# Changing a nanobody step by step against a DUF6916 family protein

The target was a DUF6916 family protein from Tateyamaria, possibly a single domain of it, and the binder was a nanobody (VHH). Every structure and binding change described here is a computational prediction rather than an observation.

Target sequence: MSDILKLTSDLFEPHVGADLIVHLDDGAPFPITLTKVTGAGNPVSEDEKSGGAAHTAFVLDLKGPVEPVLPSLTFPVSAENIPPTPVFISAHAQDEGGTYYSIVIS

Starting nanobody: QVQLVESGGGLVQSGDSLRLSCTASGRLSSLLVVGWYRQAPGKRRELVADILSDGGTIYADSVKGRFTISRDNTKDTVYLQMNSLKPEDTAVYYCNAYSREEGQNYWGKGTQVTVSS

A model of the two together, with the target as the first chain:
């Protein structure tokens, strides 16, 4: 089994206010601003033997240009110290200031 | 409109080093993301390395520790130092730049790197 980067909220917190890079089908970078990380916390009260491995889901809120709008699909996303990693990106709102996306990581 | 010209490709042996250069026709410092991508026959074009306007770098896992991206804004040039080359690094290497002002990517024509075993 190959090593897989485990995505944690601590990896993303330093990038709040900066762009994450979404990689399109032809590899091209599409910068989109990380605006908020929500839901980071210390999880679960269960002991080790009942499947109580601690994990915490979190949400990334992102803002991109009004156009183009990314379809709600899985894209590789990268940032400094985060190699390109496939994540599902959902467009969920749009106004004259931009298109808003979320990434839920569990 | 930005034009990007790559150079430095060639045929080398496994374990060798090469240095690629990409020179921009406009000011490199005005570009949000500049980087290197590669495409091997029958594969999709993939990230090799990006360098951001603040100097932050992003590498594909397959090249991390072997390749180094850098930029020289006084020469409007970005470099890719490729060490410990492997046959699986064989590809056409493209320079890319993203302009925030224009909201678009620019691509060079590519330079071939071939690594023989």
């Amino acid at each position: 089994m190959s090593d897989i980067l485990k995505l944690t909220s601590d990896l993303f917190e330093p990038h709040v206010g900066a762009d994450l890079i979404v990689h399109l089908d032809d590899g091209a970078p599409f910068p989109i601003t990380l605006t908020k990380v929500t839901g980071a916390g210390n999880p679960v009260s269960e002991d080790e033997k009942s499947g109580g491995a601690a994990h915490t889901a979190f949400v990334l809120d992102l803002k991109g240009p009004v156009e183009p709008v990314l379809p709600s699909l899985t894209f590789p996303v990268s940032a400094e110290n985060i190699p390109p990693t496939p994540v599902f990106i959902s467009a969920h709102a749009q106004d004259e200031g931009g298109t808003y996306y979320s990434i839920v990581i569990s | 409109q930005v034009q990007l010209v790559e150079s430095g490709g060639g045929l080398v042996q496994s374990g060798d080093s090469l240095r690629l250069s990409c020179t921009a026709s406009g000011r490199l410092s005005s570009l949000l993301v500049v980087g290197w991508y590669r495409q091997a026959p029958g594969k999709r074009r993939e990230l090799v390395a990006d360098i951001l306007s603040d100097g932050g770098t992003i590498y594909a896992d397959s090249v991390k520790g072997r390749f180094t991206i850098s930029r020289d804004n006084t020469k409007d040039t970005v470099y890719l130092q490729m060490n410990s080359l492997k046959p699986e690094d064989t590809a056409v290497y493209y320079c890319n730049a993203y302009s925030r002002e224009e909201g678009q990517n620019y691509w060079g024509k590519g330079t071939q790197v071939t690594v023989s075993s």

Residues are numbered sequentially along each chain, without an antibody numbering scheme.

The starting design sat across a proline-rich surface. Its V33, Y37, N96 and N105 gathered around the target's P29, while its L32 and Y98 lay against the target's P31. From CDR2, L52 met the target's I21, and I58 met S78 and A79. The framework also took part: R45 hydrogen-bonded to the backbone of the target's D26, L47 touched H23 and P84, D61 touched P83, and W107 touched A28.

Each step altered the working design, meaning the best nanobody so far, and was judged against it.

## Step 1: N96->L

The binder's N96, in CDR3, rested on the target's P29. With leucine in its place, the nanobody was predicted to bind far worse, and the change was dropped.

The model found no reliable placement for the variant. A hydrophobic residue might seem a natural partner for proline, but leucine is bulkier than asparagine and lacks its amide, and either difference may have mattered.

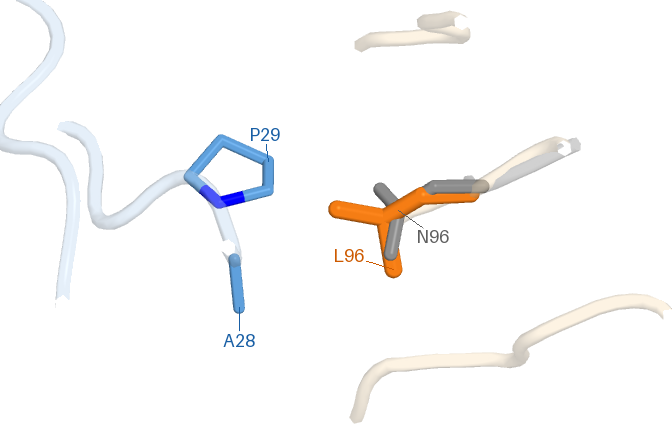
N96->L near the target's A28 and P29, with the variant laid onto the earlier pose (old side chain gray, new one orange, target residues blue). These views use one predicted model apiece and draw its polar contacts as dashes; the text counts only contacts that most of the models share.

## Step 2: L31->F

L31, in the binder's CDR1, had no consistent contact with the target. Changing it to phenylalanine was predicted to strengthen binding, and this variant became the working design.

F31 had no consistent contact either, so the contacts do not explain the gain. An indirect effect on the shape of the loop is possible.

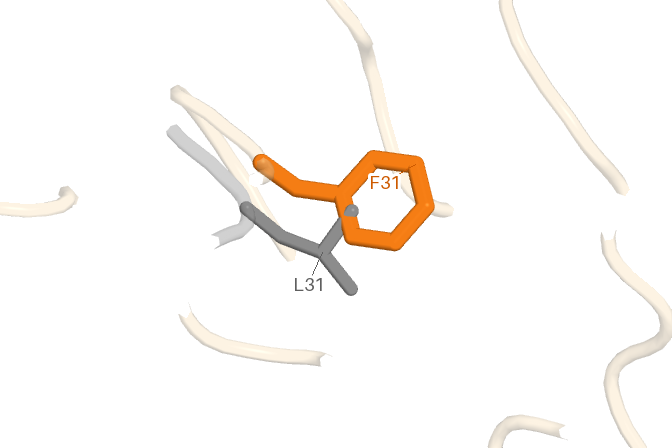
L31->F, with no target residue near enough to be drawn.

## Step 3: N96->Q and R100->P

Two CDR3 residues changed together. N96 lay on the target's P29, and R100, in the current working design, formed a salt bridge with the target's D19. The pair scored far below the working design and was discarded.

No dependable pose emerged. Glutamine keeps the amide but holds it farther out, while proline removes the positive charge and restricts the backbone. Either could have been responsible.

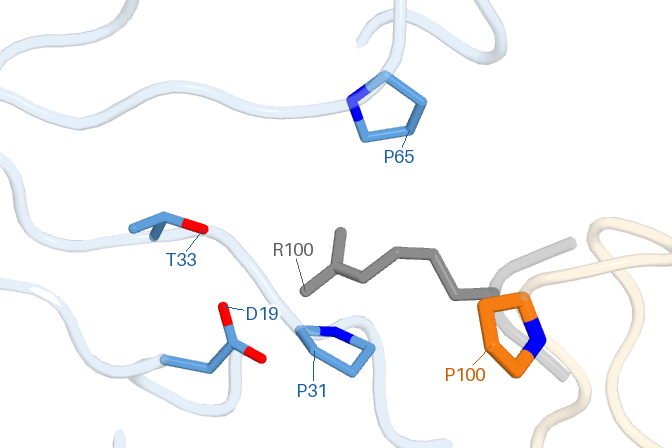
R100->P near the target's D19, P31, T33 and P65, with the variant laid onto the earlier pose.

## Step 4: N105->R

The binder's N105, in CDR3, touched the target's A28 and P29 and hydrogen-bonded to the P29 backbone. Arginine here made the nanobody much less likely to bind, by the model, so N105 stayed.

The variant could not be placed with confidence. A hydrogen bond to a strand backbone demands a precise distance and angle, which the short asparagine probably supplied and a long, charged side chain could not.

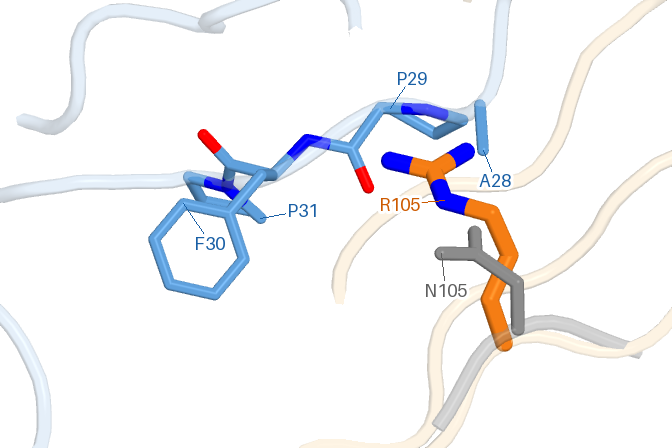
N105->R near the target's A28, P29, F30 and P31, with the variant laid onto the earlier pose.

## Step 5: N96->D

This step returned to the binder's N96, against the target's P29, and substituted aspartate. The result was markedly inferior by the score and was set aside.

Again the pose was uncertain. Aspartate nearly matches asparagine in shape, but it is charged and cannot donate a hydrogen bond. Taken with the leucine result, this suggests that the position needed a small, neutral, polar side chain.

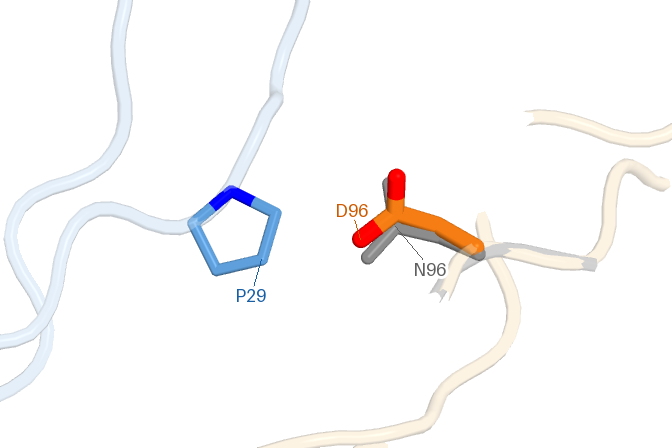
N96->D beside the target's P29, with the variant laid onto the earlier pose.

## Step 6: I58->L

I58, in the binder's CDR2, sat against the target's S78 and A79. Its isomer leucine was predicted to weaken binding greatly, and isoleucine was retained.

The model gave no trustworthy arrangement of the complex. Since the two residues have the same volume, shape is the likely cause: isoleucine branches next to the backbone, whereas leucine branches one carbon farther out. Even a conservative swap can upset a close fit.

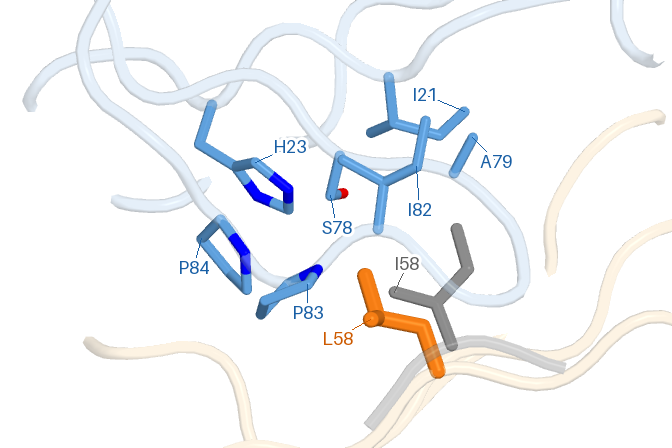
I58->L with the target's I21, H23, S78, A79, I82, P83 and P84.

## Step 7: R100->Y

The binder's R100, the salt-bridge partner of the target's D19, was now changed alone, to tyrosine. The variant scored far below the working design and went no further.

Its position on the target was unresolved. Tyrosine, like the proline in step 3, has no positive charge to offer an aspartate, so losing the salt bridge is a plausible explanation.

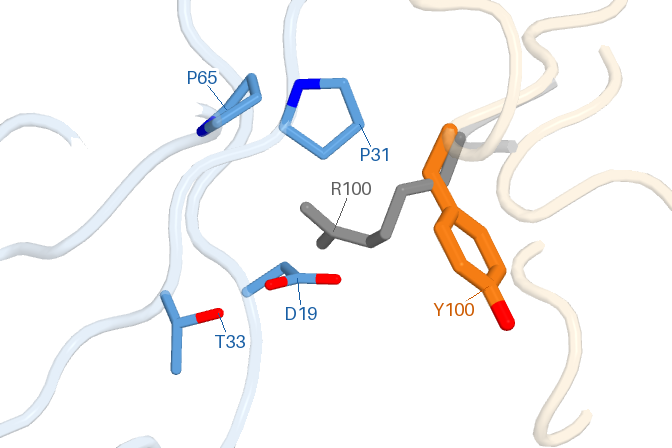
R100->Y near the target's D19, P31, T33 and P65, with the variant laid onto the earlier pose.

## Step 8: G103->Q

G103, in the binder's CDR3, made no lasting contact with the target. With glutamine there, the nanobody was predicted to bind better, and the change joined F31 in the working design.

Q103 lay against the target's P65 and hydrogen-bonded to the backbone of E67, although the binder's V33 lost its hold on P29. The gain probably came from a side chain reaching surface that glycine had left unused.

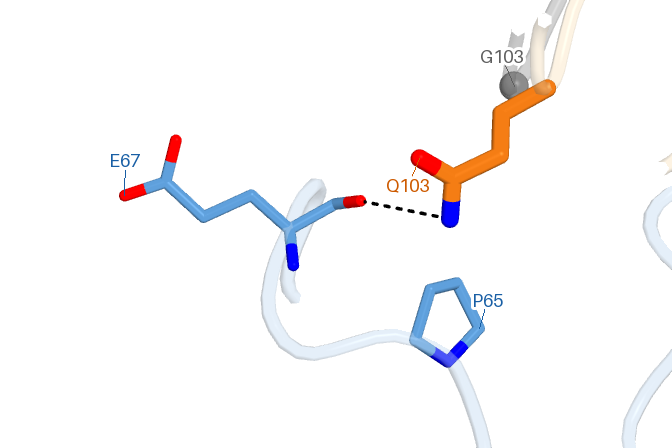
G103->Q with the target's P65 and E67.

## Step 9: L52->Y

By this point the binder's L52, in CDR2, only grazed the target's I21. Replacing it with tyrosine left the nanobody far less likely to bind, by the model, and leucine was kept.

No convincing pose was found. A light contact need not mean spare room, and the rigid ring may have been too large for the space.

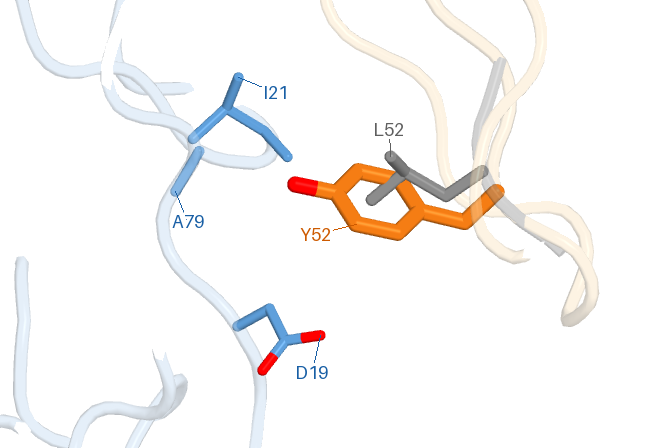
L52->Y with the target's D19, I21 and A79.

## Step 10: L32->Y and V33->I

Two neighbors in the binder's CDR1 changed together. L32 rested on the target's P31, and V33 just brushed I21 and P31. The double variant was superior by the score and became the working design.

Y32 kept the P31 contact and also lay against the target's D19, forming a hydrogen bond with it. I33 packed against both P29 and P31. Elsewhere, the binder's W107 gained contact with the target's G27, and its R45 lost a salt bridge with D26.

Tyrosine offers a ring for proline and a hydroxyl for aspartate, while isoleucine's extra carbon may have filled a gap. Neither change was tried alone, so the credit cannot be divided.

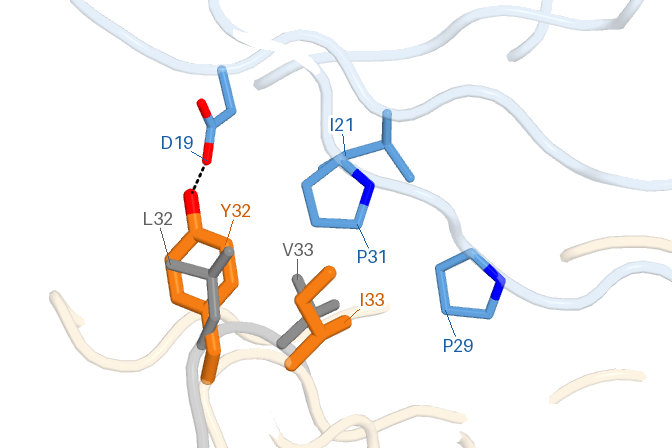
L32->Y and V33->I with the target's D19, I21, P29 and P31.

## Step 11: I33->S

The binder's I33, which spanned the target's P29 and P31, was changed to serine. This was predicted to weaken binding sharply and was not carried forward.

S33 held no steady contact with the target. Small and polar, serine presumably could not supply the hydrophobic surface that valine or isoleucine presented to the prolines.

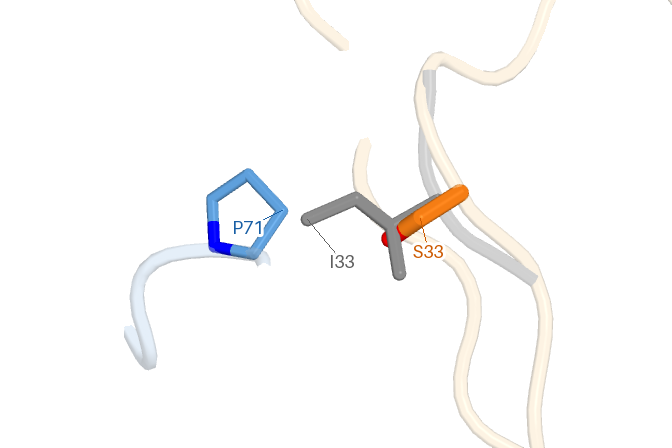
I33->S with the target's P71, showing the old binder laid onto the new pose.

## Step 12: I58->L and Y98->S

The binder's I58 touched the target's S78 and A79, and its Y98, in CDR3, covered P31. Changing both gave a nanobody predicted to bind far worse, and neither change was kept.

The variant had no well-defined pose. Serine removed an aromatic ring from a proline, which could be costly. However, I58->L had already caused a large drop alone, so this step says little about Y98.

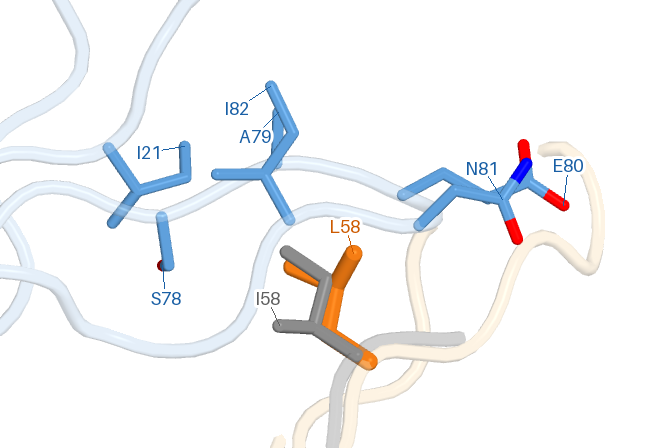
I58->L near the target's I21, S78, A79, E80, N81 and I82, with the variant laid onto the earlier pose.

## Step 13: G56->Q

G56, in the binder's CDR2, made only glancing contact with the target's E80. The glutamine variant scored about level with the working design, which kept its glycine.

Q56 did settle against E80. Contact between flexible polar side chains at a target loop may be worth little, since both are already comfortable in water.

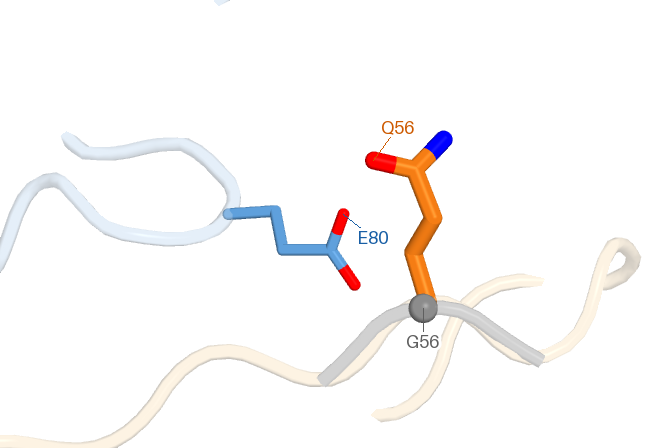
G56->Q with the target's E80.

## Step 14: I33->H

The binder's I33, against the target's P29 and P31, was next changed to histidine. The variant was far inferior by the score, so isoleucine remained.

The model could not settle on a pose. With both a small polar residue and a larger polar ring disfavored, this position appeared to need a branched aliphatic side chain.

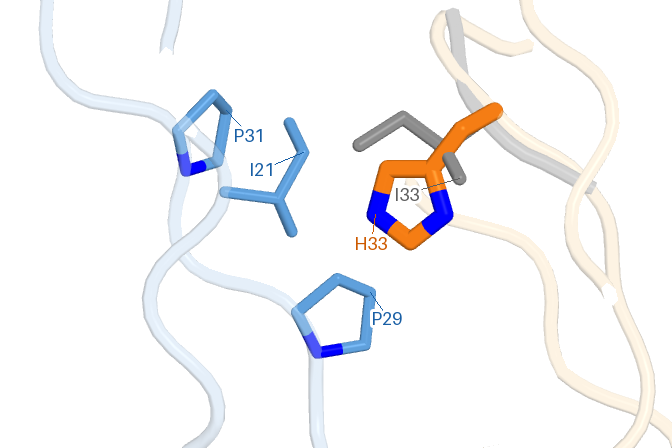
I33->H near the target's I21, P29 and P31, with the variant laid onto the earlier pose.

## Step 15: Y98->I and N105->L

In the binder's CDR3, Y98 lay on the target's P31, while N105 touched P29 and hydrogen-bonded to its backbone. Making both aliphatic left the nanobody much less likely to bind, by the model, and the pair was rejected.

No reliable complex was predicted. Isoleucine lacks tyrosine's flat face, and leucine's side chain cannot form hydrogen bonds. The result fits the earlier preference for asparagine at 105, but does not isolate either change.

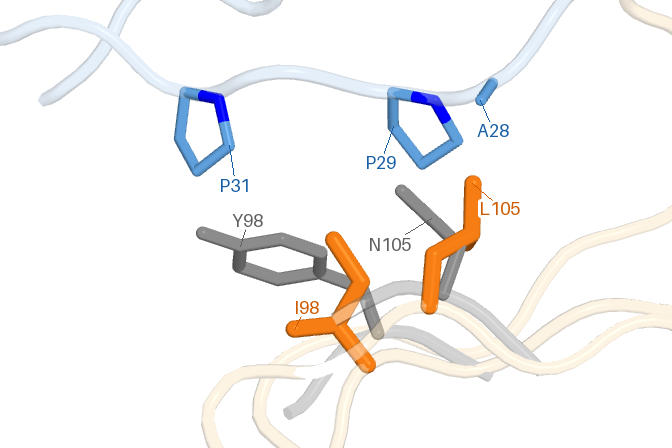
N105->L and Y98->I near the target's A28, P29 and P31, with the variant laid onto the earlier pose.

## Step 16: Q103->M

The binder's Q103 touched the target's P65 and hydrogen-bonded to the E67 backbone. With methionine there, predicted binding was essentially unchanged, and the working design kept glutamine.

M103 preserved the P65 contact without the hydrogen bond. This suggests that reaching P65 mattered more than that bond, though better hydrophobic packing may have offset its loss.

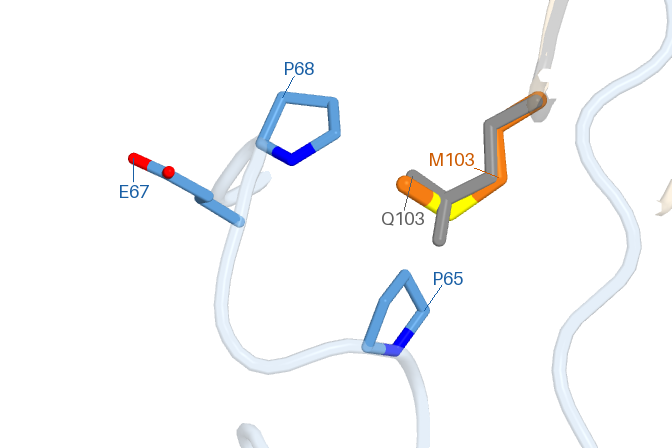
Q103->M with the target's P65, E67 and P68.

## The final design

The best design overall came from step 10 and carried L31->F, L32->Y, V33->I and G103->Q. It was predicted to bind far better than the starting nanobody, with a confidently modelled interface.

Final nanobody: QVQLVESGGGLVQSGDSLRLSCTASGRLSSFYIVGWYRQAPGKRRELVADILSDGGTIYADSVKGRFTISRDNTKDTVYLQMNSLKPEDTAVYYCNAYSREEQQNYWGKGTQVTVSS

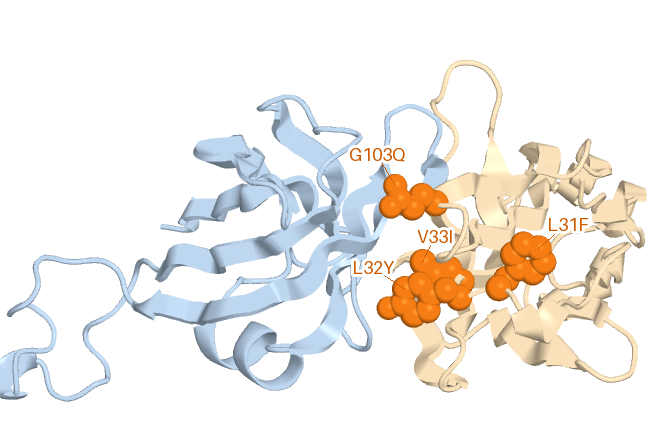
The whole final complex, with the target pale blue, the binder pale orange and the side chains that differ from the start as orange spheres.

## What this target wants from a binder

The predictions favored a close fit around the target's P29 and P31. On the binder, that meant a branched aliphatic residue at 33 and asparagines at 96 and 105, the latter bonding to the target backbone. Tyrosines at 32 and 98 covered P31, though neither was tested alone.

Around this core, the model favored arginine at binder position 100 for the target's D19, a long neutral side chain at 103 for P65, and isoleucine at 58 for S78 and A79. It also preferred phenylalanine at 31, for reasons the contacts left unclear. The binder's Y37, R45, L47, D61 and W107 completed the interface but were never varied.

The predictions argued against polar residues at 33, tyrosine at 52, leucine at 58, losing the charge at 100, and replacing either core asparagine, even with a close relative. Extra contact with the target's E80 brought no predicted benefit.